The target is a DUF1801 domain-containing protein from Aquimarina.

Target sequence: MSSRDRYTEIINGMKSDDKQLQWHTMVKWCTLWIDVEKKELKPLLELIKECKEVGFWECYYPSQSHYALGLSLGKNYDERYNLPMVYIRYNADKNNFDVQYQKGQGGETTRVDCGSKLSENHFKSITHWLGDKKNNSRDPENE

Starting binder sequence: LHLDPKAKEIIEAVVREAVSRGEPLEEAVRKALDAVIREFERYLPSWFGAMEVAIEVFIRLADAQ

Here is the predicted structure of the unmutated complex.
């Protein structure tokens, strides 16, 4: 498959409202960058796959910024604008992941260094921040 | 798709220049995203939109040649 065809698949997958297709598209995106530029994104790709194992593919919509994986309950920009965001970045220089918690566009941010791999507690903290349907909403009315 | 107008301007300029030089898609996209990163320090909620714009601009311009 040509690089152009791979980019077209990525564009179409991220335009879909289908959460599973968006996650498969994030795998394709990260794989494309690893293949064609030899970016040090391999640990991030493994993290994306681990997100499937921990249930994040069912709970959250993925996005990408600055080569970081974004996570939100919102399926697109308009829905995410005022929702909590999490961005997970791999820093190849340090062999280190960091997690940035954001309250929404322009809101306060907090960054946490996670080492070479996210622990169960890191995944739990992400779930607390982003919320799920009933337990971790930051809107008191949803608790 | 709502991308910051400044980011869109940067992407279009960078990709247009890359296409005029005959650079491959991957390099044009990388340069465009790097330029946006230099302009915007904060993560954007729709950064994937920036990559999508870069890819769409490249494909449109390359097809016009």
């Amino acid at each position: 498959m040509s690089s152009r065809d791979r980019y077209t698949e990525i564009i179409n997958g991220m335009k879909s409202d289908d959460k599973q297709l968006q996650w498969h598209t994030m795998v394709k995106w990260c794989t494309l960058w690893i293949d064609v530029e030899k970016k040090e994104l391999k640990p991030l790709l493994e993290l994306i796959k681990e997100c499937k194992e921990v249930g994040f593919w069912e709970c959250y919509y993925p996005s990408q910024s600055h080569y970081a994986l974004g996570l939100s309950l919102g399926k697109n920009y308009d829905e995410r604008y005022n929702l909590p965001m999490v961005y997970i970045r791999y820093n190849a220089d340090k062999n280190n992941f960091d997690v940035q918690y954001q309250k929404g566009q322009g809101g306060e941010t907090t960054r946490v260094d996670c080492g070479s791999k996210l622990s169960e507690n890191h995944f739990k903290s992400i779930t607390h921040w982003l919320g799920d349907k009933k337990n971790n909403s930051r809107d008191p009315e949803n608790e | 798709l709502h991308l910051d107008p400044k980011a869109k301007e940067i992407i279009e300029a960078v990709v247009r220049e890359a296409v005029s030089r005959g650079e491959p898609l991957e390099e044009a996209v990388r340069k465009a995203l790097d330029a946006v990163i230099r302009e915007f320090e904060r993560y954007l909620p729709s950064w994937f939109g920036a990559m999508e714009v870069a890819i769409e601009v490249f494909i449109r311009l390359a097809d016009a040649q």

Every structure and every effect on binding described here is a computer prediction, not a measurement.

## Trial 1

Problem: What follows from mutating the starting binder E to R at position 26, I to V at 59 and D to E at 63?

Solution: Predicted binding is reduced, so the starting design remains the reference, the best design so far. There, binder E26 hydrogen-bonds to target S3, while binder I59 rests against target R4 and binder D63 forms a salt bridge with it. The variant cannot be placed reliably, so the cause is unclear.

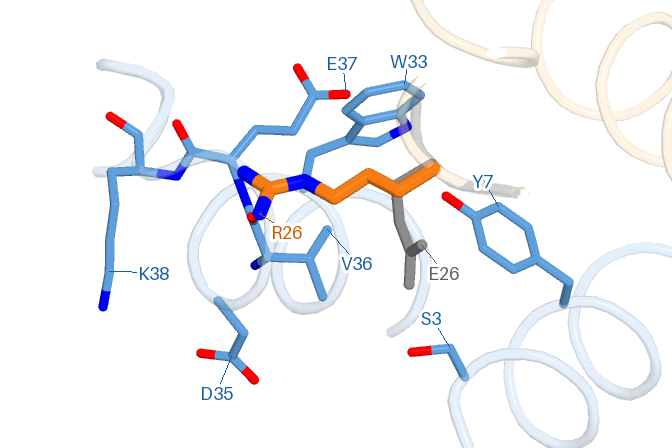
E to R at position 26, overlaid on the reference pose, with the old side chain gray, the new one orange and target residues including S3, Y7 and V36 blue. Dashes in these pictures mark polar contacts in a single prediction; the text goes by what most predictions agree on, which may be fewer bonds.

## Trial 2

Problem: What does L to S at position 44, in a binder loop, do?

Solution: It brings a large predicted gain and becomes the reference. Either residue hydrogen-bonds through the backbone to target S65. Elsewhere, binder V29 now meets target Y7, binder D34 pairs with target K39, and binder Y43 gains a backbone hydrogen bond to target Q102. A small polar side chain may let the loop settle better.

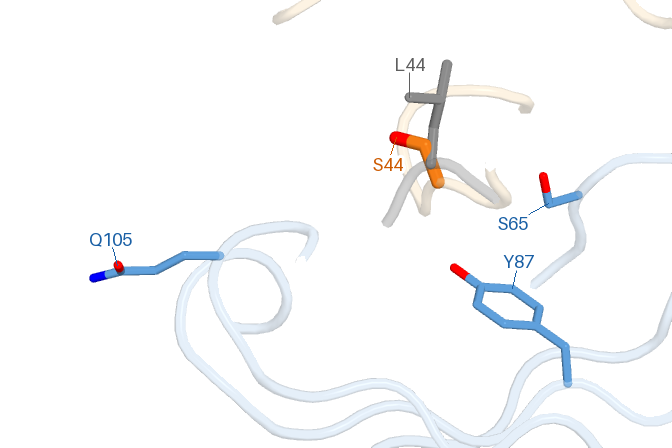
L to S at position 44, near target S65, Y87 and Q105.

## Trial 3

Problem: How do F to D at position 48 and I to T at 55, both in helix 3, fare?

Solution: Predicted binding is greatly improved, and both are carried forward. Binder F48 lies against target I11, M14, K15 and W29, whereas D48 makes a salt bridge with target R80 and a backbone hydrogen bond to Q64. Position 55 shifts from target Y7 to I11. The new charge pair plausibly helps, but neither mutation is tested alone.

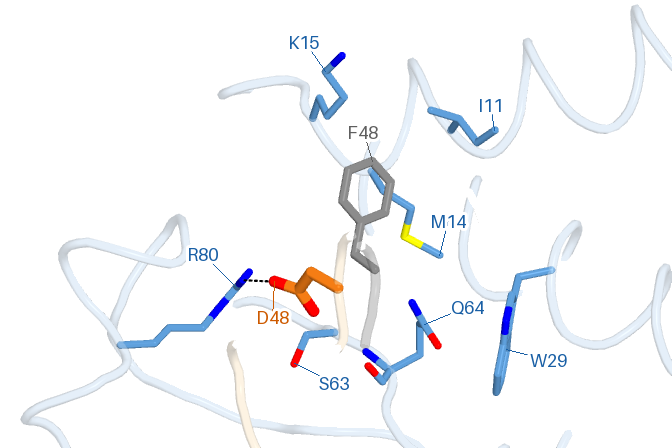
F to D at position 48, with target residues including M14, W29, Q64 and R80.

## Trial 4

Problem: What is the effect of M to F at position 51, in helix 3?

Solution: It is predicted to be strongly deleterious and is dropped. The ring keeps methionine's contacts with target Y7 and I10 and adds I11, L32, W33 and Q64. However, binder F40 loses its backbone hydrogen bond to target H66, and binder I37 leaves target Y67. Fitting the ring into this particular design may disturb the interface elsewhere.

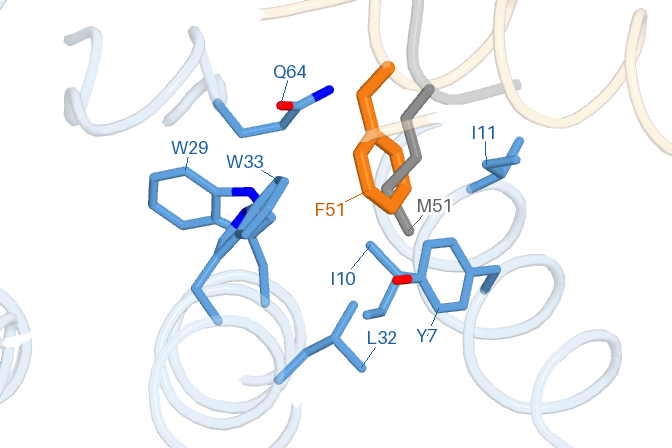
M to F at position 51, among target Y7, I10, I11, L32 and W33.

## Trial 5

Problem: What happens with H to M at position 2, I to F at 37 and R to K at 42?

Solution: The set is predicted to be harmful, and the reference stands. Binder R42 reaches target G106, G107 and T109, but the shorter lysine finds no lasting partner. In helix 2, F37 keeps target H66 but loses Y67, and binder M2 gives up target Y77. Any of these losses could contribute.

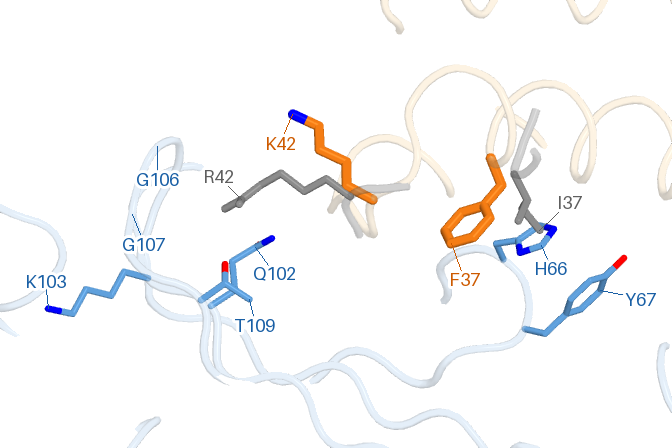
R to K at position 42 and I to F at 37, near target H66, Y67, G106, G107 and T109.

## Trial 6

Problem: How does the binder respond to E to N at loop position 41 and E to S at 52, in helix 3?

Solution: The result is a large predicted loss, and neither is kept. Binder E41 only grazes target H66, whereas binder E52 forms a salt bridge with target K15. Serine retains contact with target I11 alone. Losing that charge pair is the likelier cause, although binder E56 takes up a bridge to target K15.

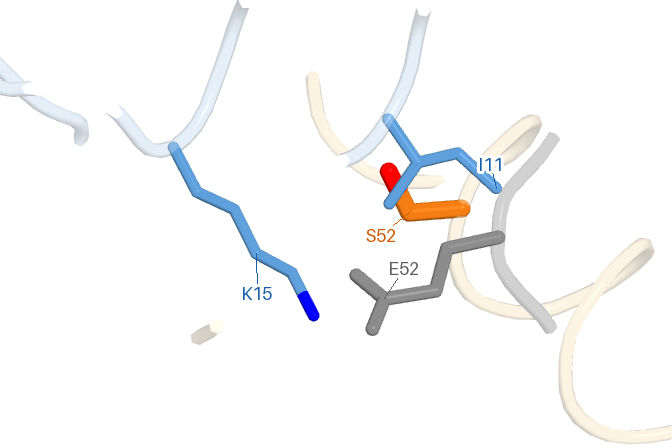
E to S at position 52, beside target I11 and K15.

## Trial 7

Problem: What comes of R to K at position 30, in helix 2, with I to M at 59, in helix 3?

Solution: Predicted binding is sharply reduced, so the reference stays. Binder R30 lightly brushes target W33, E37 and Y67. The lysine contacts target E37 but sits near the positive K39. Position 59 meets target R4 either way, making charge repulsion the more plausible explanation.

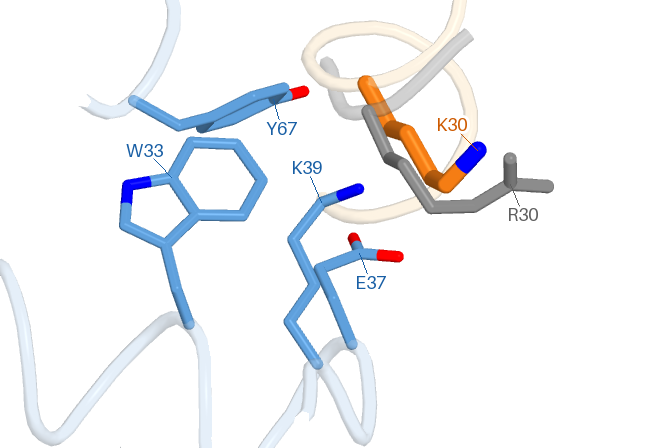
R to K at position 30, near target W33, E37, K39 and Y67.

## Trial 8

Problem: What does Y to P at loop position 43 do?

Solution: It is predicted to be neutral and is not adopted. Proline loses target A68 but keeps tyrosine's contacts with target S65, H66, Y87 and Q100, along with the backbone hydrogen bond to Q102. A compact ring apparently covers this surface about as well as an aromatic one.

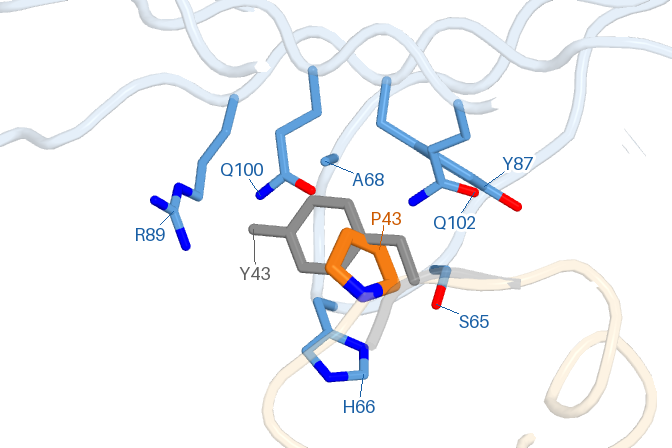
Y to P at position 43, with target S65, H66, Y87, Q100 and Q102.

## Trial 9

Problem: What if Y to P at position 43, W to F at 47 and M to F at 51 come together?

Solution: The combination is predicted to be beneficial and becomes the reference. Binder P43 holds most of tyrosine's contacts, and F47, in the same loop, keeps target H66 while releasing S65. Binder F51 extends beyond target Y7 and I10 to the hydrophobic I11, W29, L32 and W33.

Unlike in trial 4, the backbone bond from binder F40 to target H66 survives. The smaller loop residues may make room for the phenylalanine, a reminder that a mutation's effect can depend on its company.

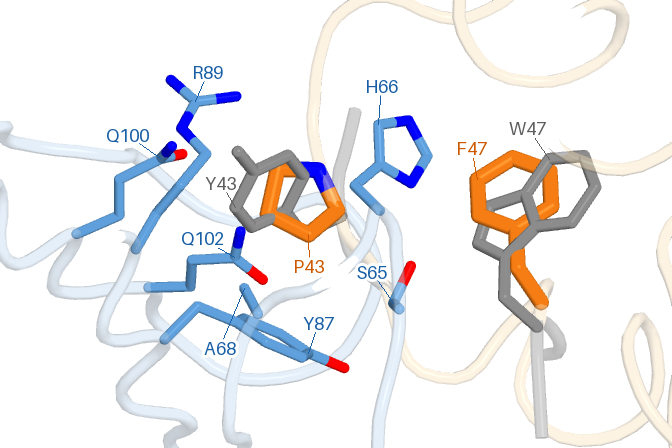
Y to P at position 43 and W to F at 47, near target S65, H66, Y87 and Q100.

## Trial 10

Problem: How does P to N at position 43 fare?

Solution: It is predicted to be very harmful, and proline stays. Asparagine makes no stable contact, giving up target S65, H66, Y87 and Q100 and the backbone bond to Q102. Binder F40 also loses its bond to target H66. Proline and tyrosine both offer a ring to pack here, which a small polar amide seems unable to replace.

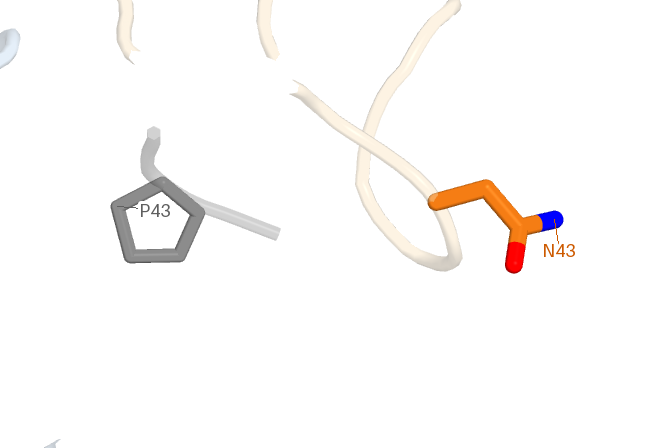
P to N at position 43, with the reference binder overlaid on the variant's pose.

## Trial 11

Problem: What results from S to T at loop position 46 with F to M at 51?

Solution: Predicted binding is essentially unchanged, and the reference is retained. Either residue at 46 only skims target Y77. Binder M51 falls back to target Y7 and I10, and binder T55 loses target Y7. The contacts do not explain why this costs so little, but the result cautions against crediting F51 alone for trial 9.

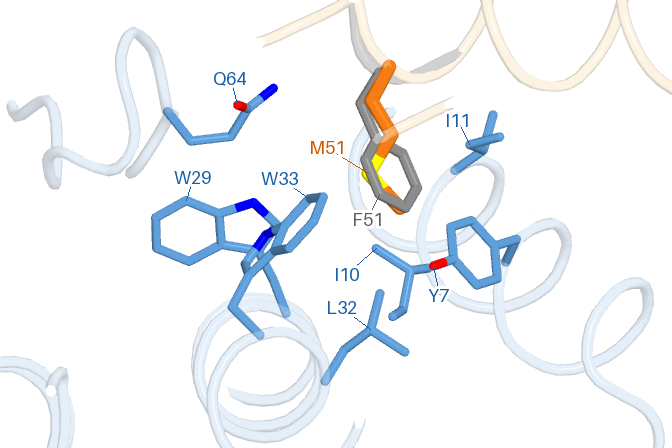
F to M at position 51, among target Y7, I10, W29, L32 and W33.

## Trial 12

Problem: What is the effect of a charge reversal in the loop, R to E at position 42?

Solution: It is predicted to be harmless, with no gain, so the reference stands. Glutamate loses arginine's contact with target T109 but preserves the backbone hydrogen bond to H66. That bond needs no particular charge, which may explain the tolerance.

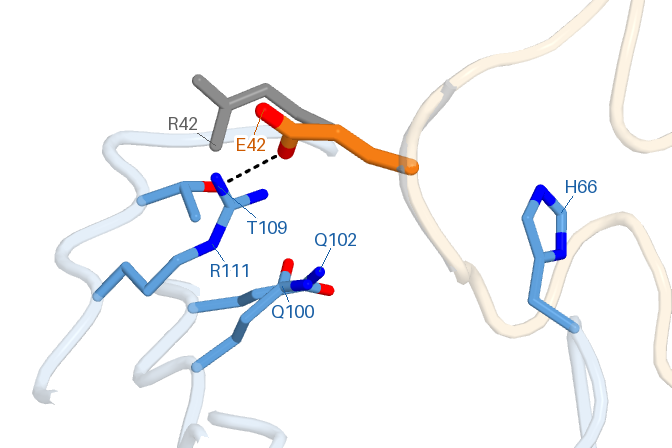
R to E at position 42, near target H66, T109 and R111.

## Trial 13

Problem: How do L to Y at position 25 and V to L at 29, in helix 2, fare with F to M at 47?

Solution: They give a large predicted loss and are discarded. Binder Y25 keeps target R4 and Y7 but loses S3, binder L29 adds target W33, and binder M47 only brushes target H66 and its neighbours. Binder F51 loses target L32, and binder T55 loses target Y7. Extra bulk on helix 2 may displace helix 3, though the missing ring at 47 could also matter.

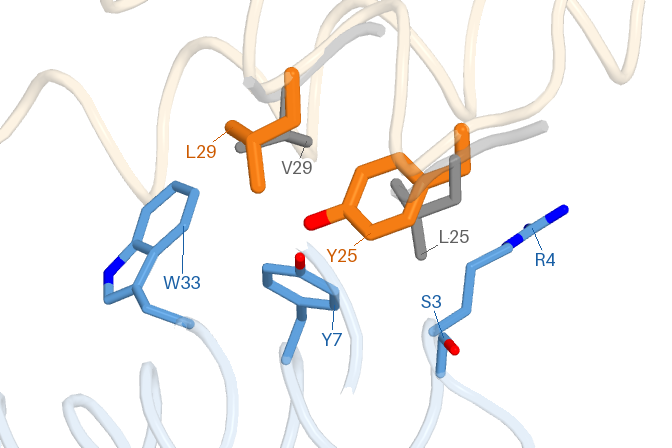
L to Y at position 25 and V to L at 29, beside target S3, R4, Y7 and W33.

## Trial 14

Problem: What does R to W at position 42 do?

Solution: Predicted binding is reduced, and arginine stays. Tryptophan spreads over target H66, Y67, A68 and R89, and the backbone hydrogen bond moves from target H66 to R89. Meanwhile binder F40 loses its bond to target H66, and binder P43 leaves target S65 and H66. The large ring seems to win its contacts at the expense of its neighbours.

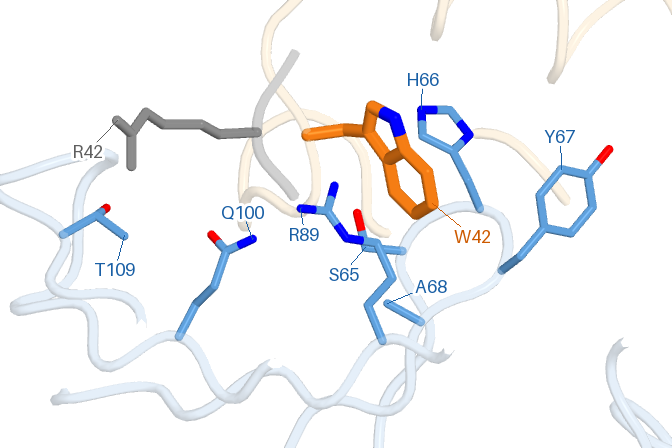
R to W at position 42, with target H66, Y67, A68 and R89.

## Trial 15

Problem: What happens when H to R at position 2 accompanies R to E at 42?

Solution: The pair is predicted to be neutral and is not carried forward. Binder R2 keeps target Y77 and adds a salt bridge to D78. Binder E42 keeps the backbone bond to target H66 and pairs with R111. These bridges may be too exposed to water to add much.

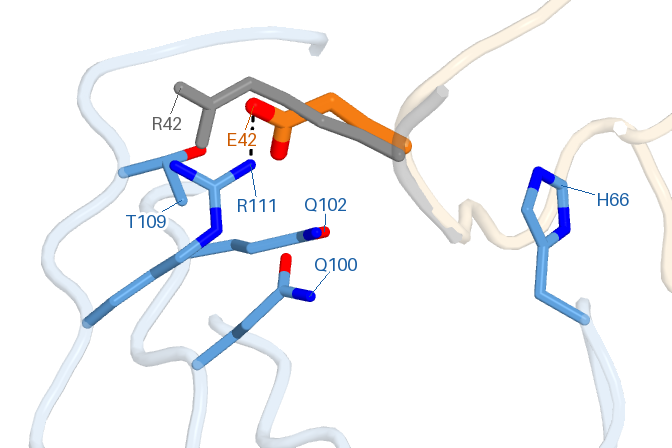
R to E at position 42, shown with target H66, Q102, T109 and R111.

## Trial 16

Problem: What follows from E to D at position 41 and I to M at 59?

Solution: Predicted binding is about the same, and the reference holds. Either acid at 41 lies at the fringe of target H66 and R89, and methionine rests against target R4 as isoleucine does. This tolerance, though on a different reference, points to the lysine as the likely problem in trial 7.

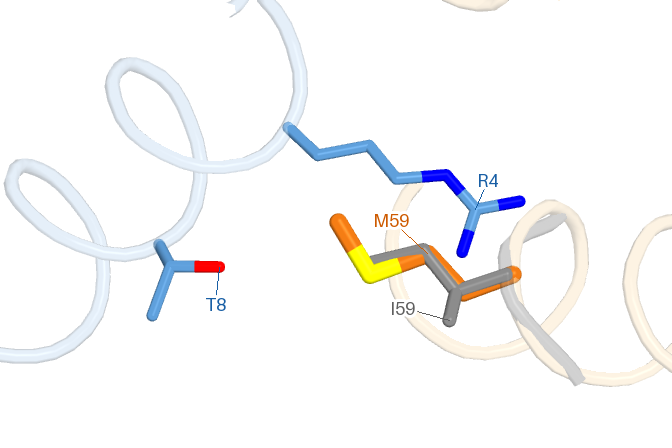
I to M at position 59, beside target R4 and T8.

## The resulting design

The best design comes from trial 9, with predicted binding greatly improved over the start. It carries P43, S44, F47, D48, F51 and T55.

Final sequence: LHLDPKAKEIIEAVVREAVSRGEPLEEAVRKALDAVIREFERPSPSFDGAFEVATEVFIRLADAQ

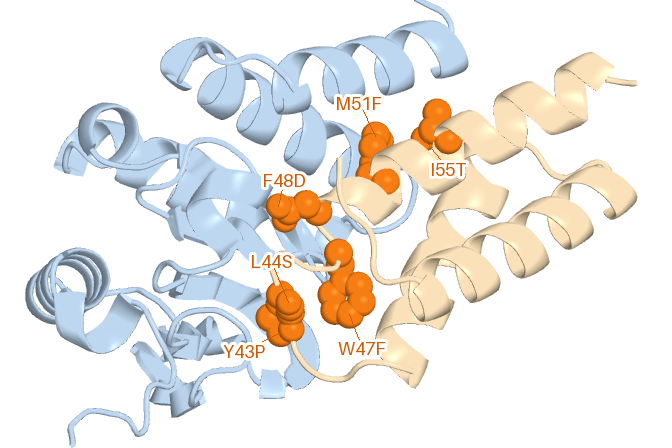
The whole final complex, with the target pale blue, the binder pale orange and side chains that differ from the start as orange spheres.

Around target S65, H66 and Y87, the predictions favor a binder loop held by backbone hydrogen bonds, with proline or tyrosine at 43 and a small serine at 44. Nearby, they favor aspartate at 48 facing target R80, tested only alongside threonine at 55.

Against the target's helices, they favor hydrophobic side chains at binder positions 25, 29, 51 and 59, with phenylalanine at 51 acceptable when accompanied by P43 and F47. The preferred design also matches charges: binder R30 with target E37, binder E52 with target K15, and binder D63 with target R4.

The predictions disfavor asparagine at 43 and tryptophan at 42. Less certainly, since the mutations come in groups, they disfavor lysine at 30, serine at 52 and extra bulk at 25 and 29. Above all, they favor preserving the loop's fit over adding contacts: each variant seen to lose the backbone bond between binder F40 and target H66 has reduced predicted binding.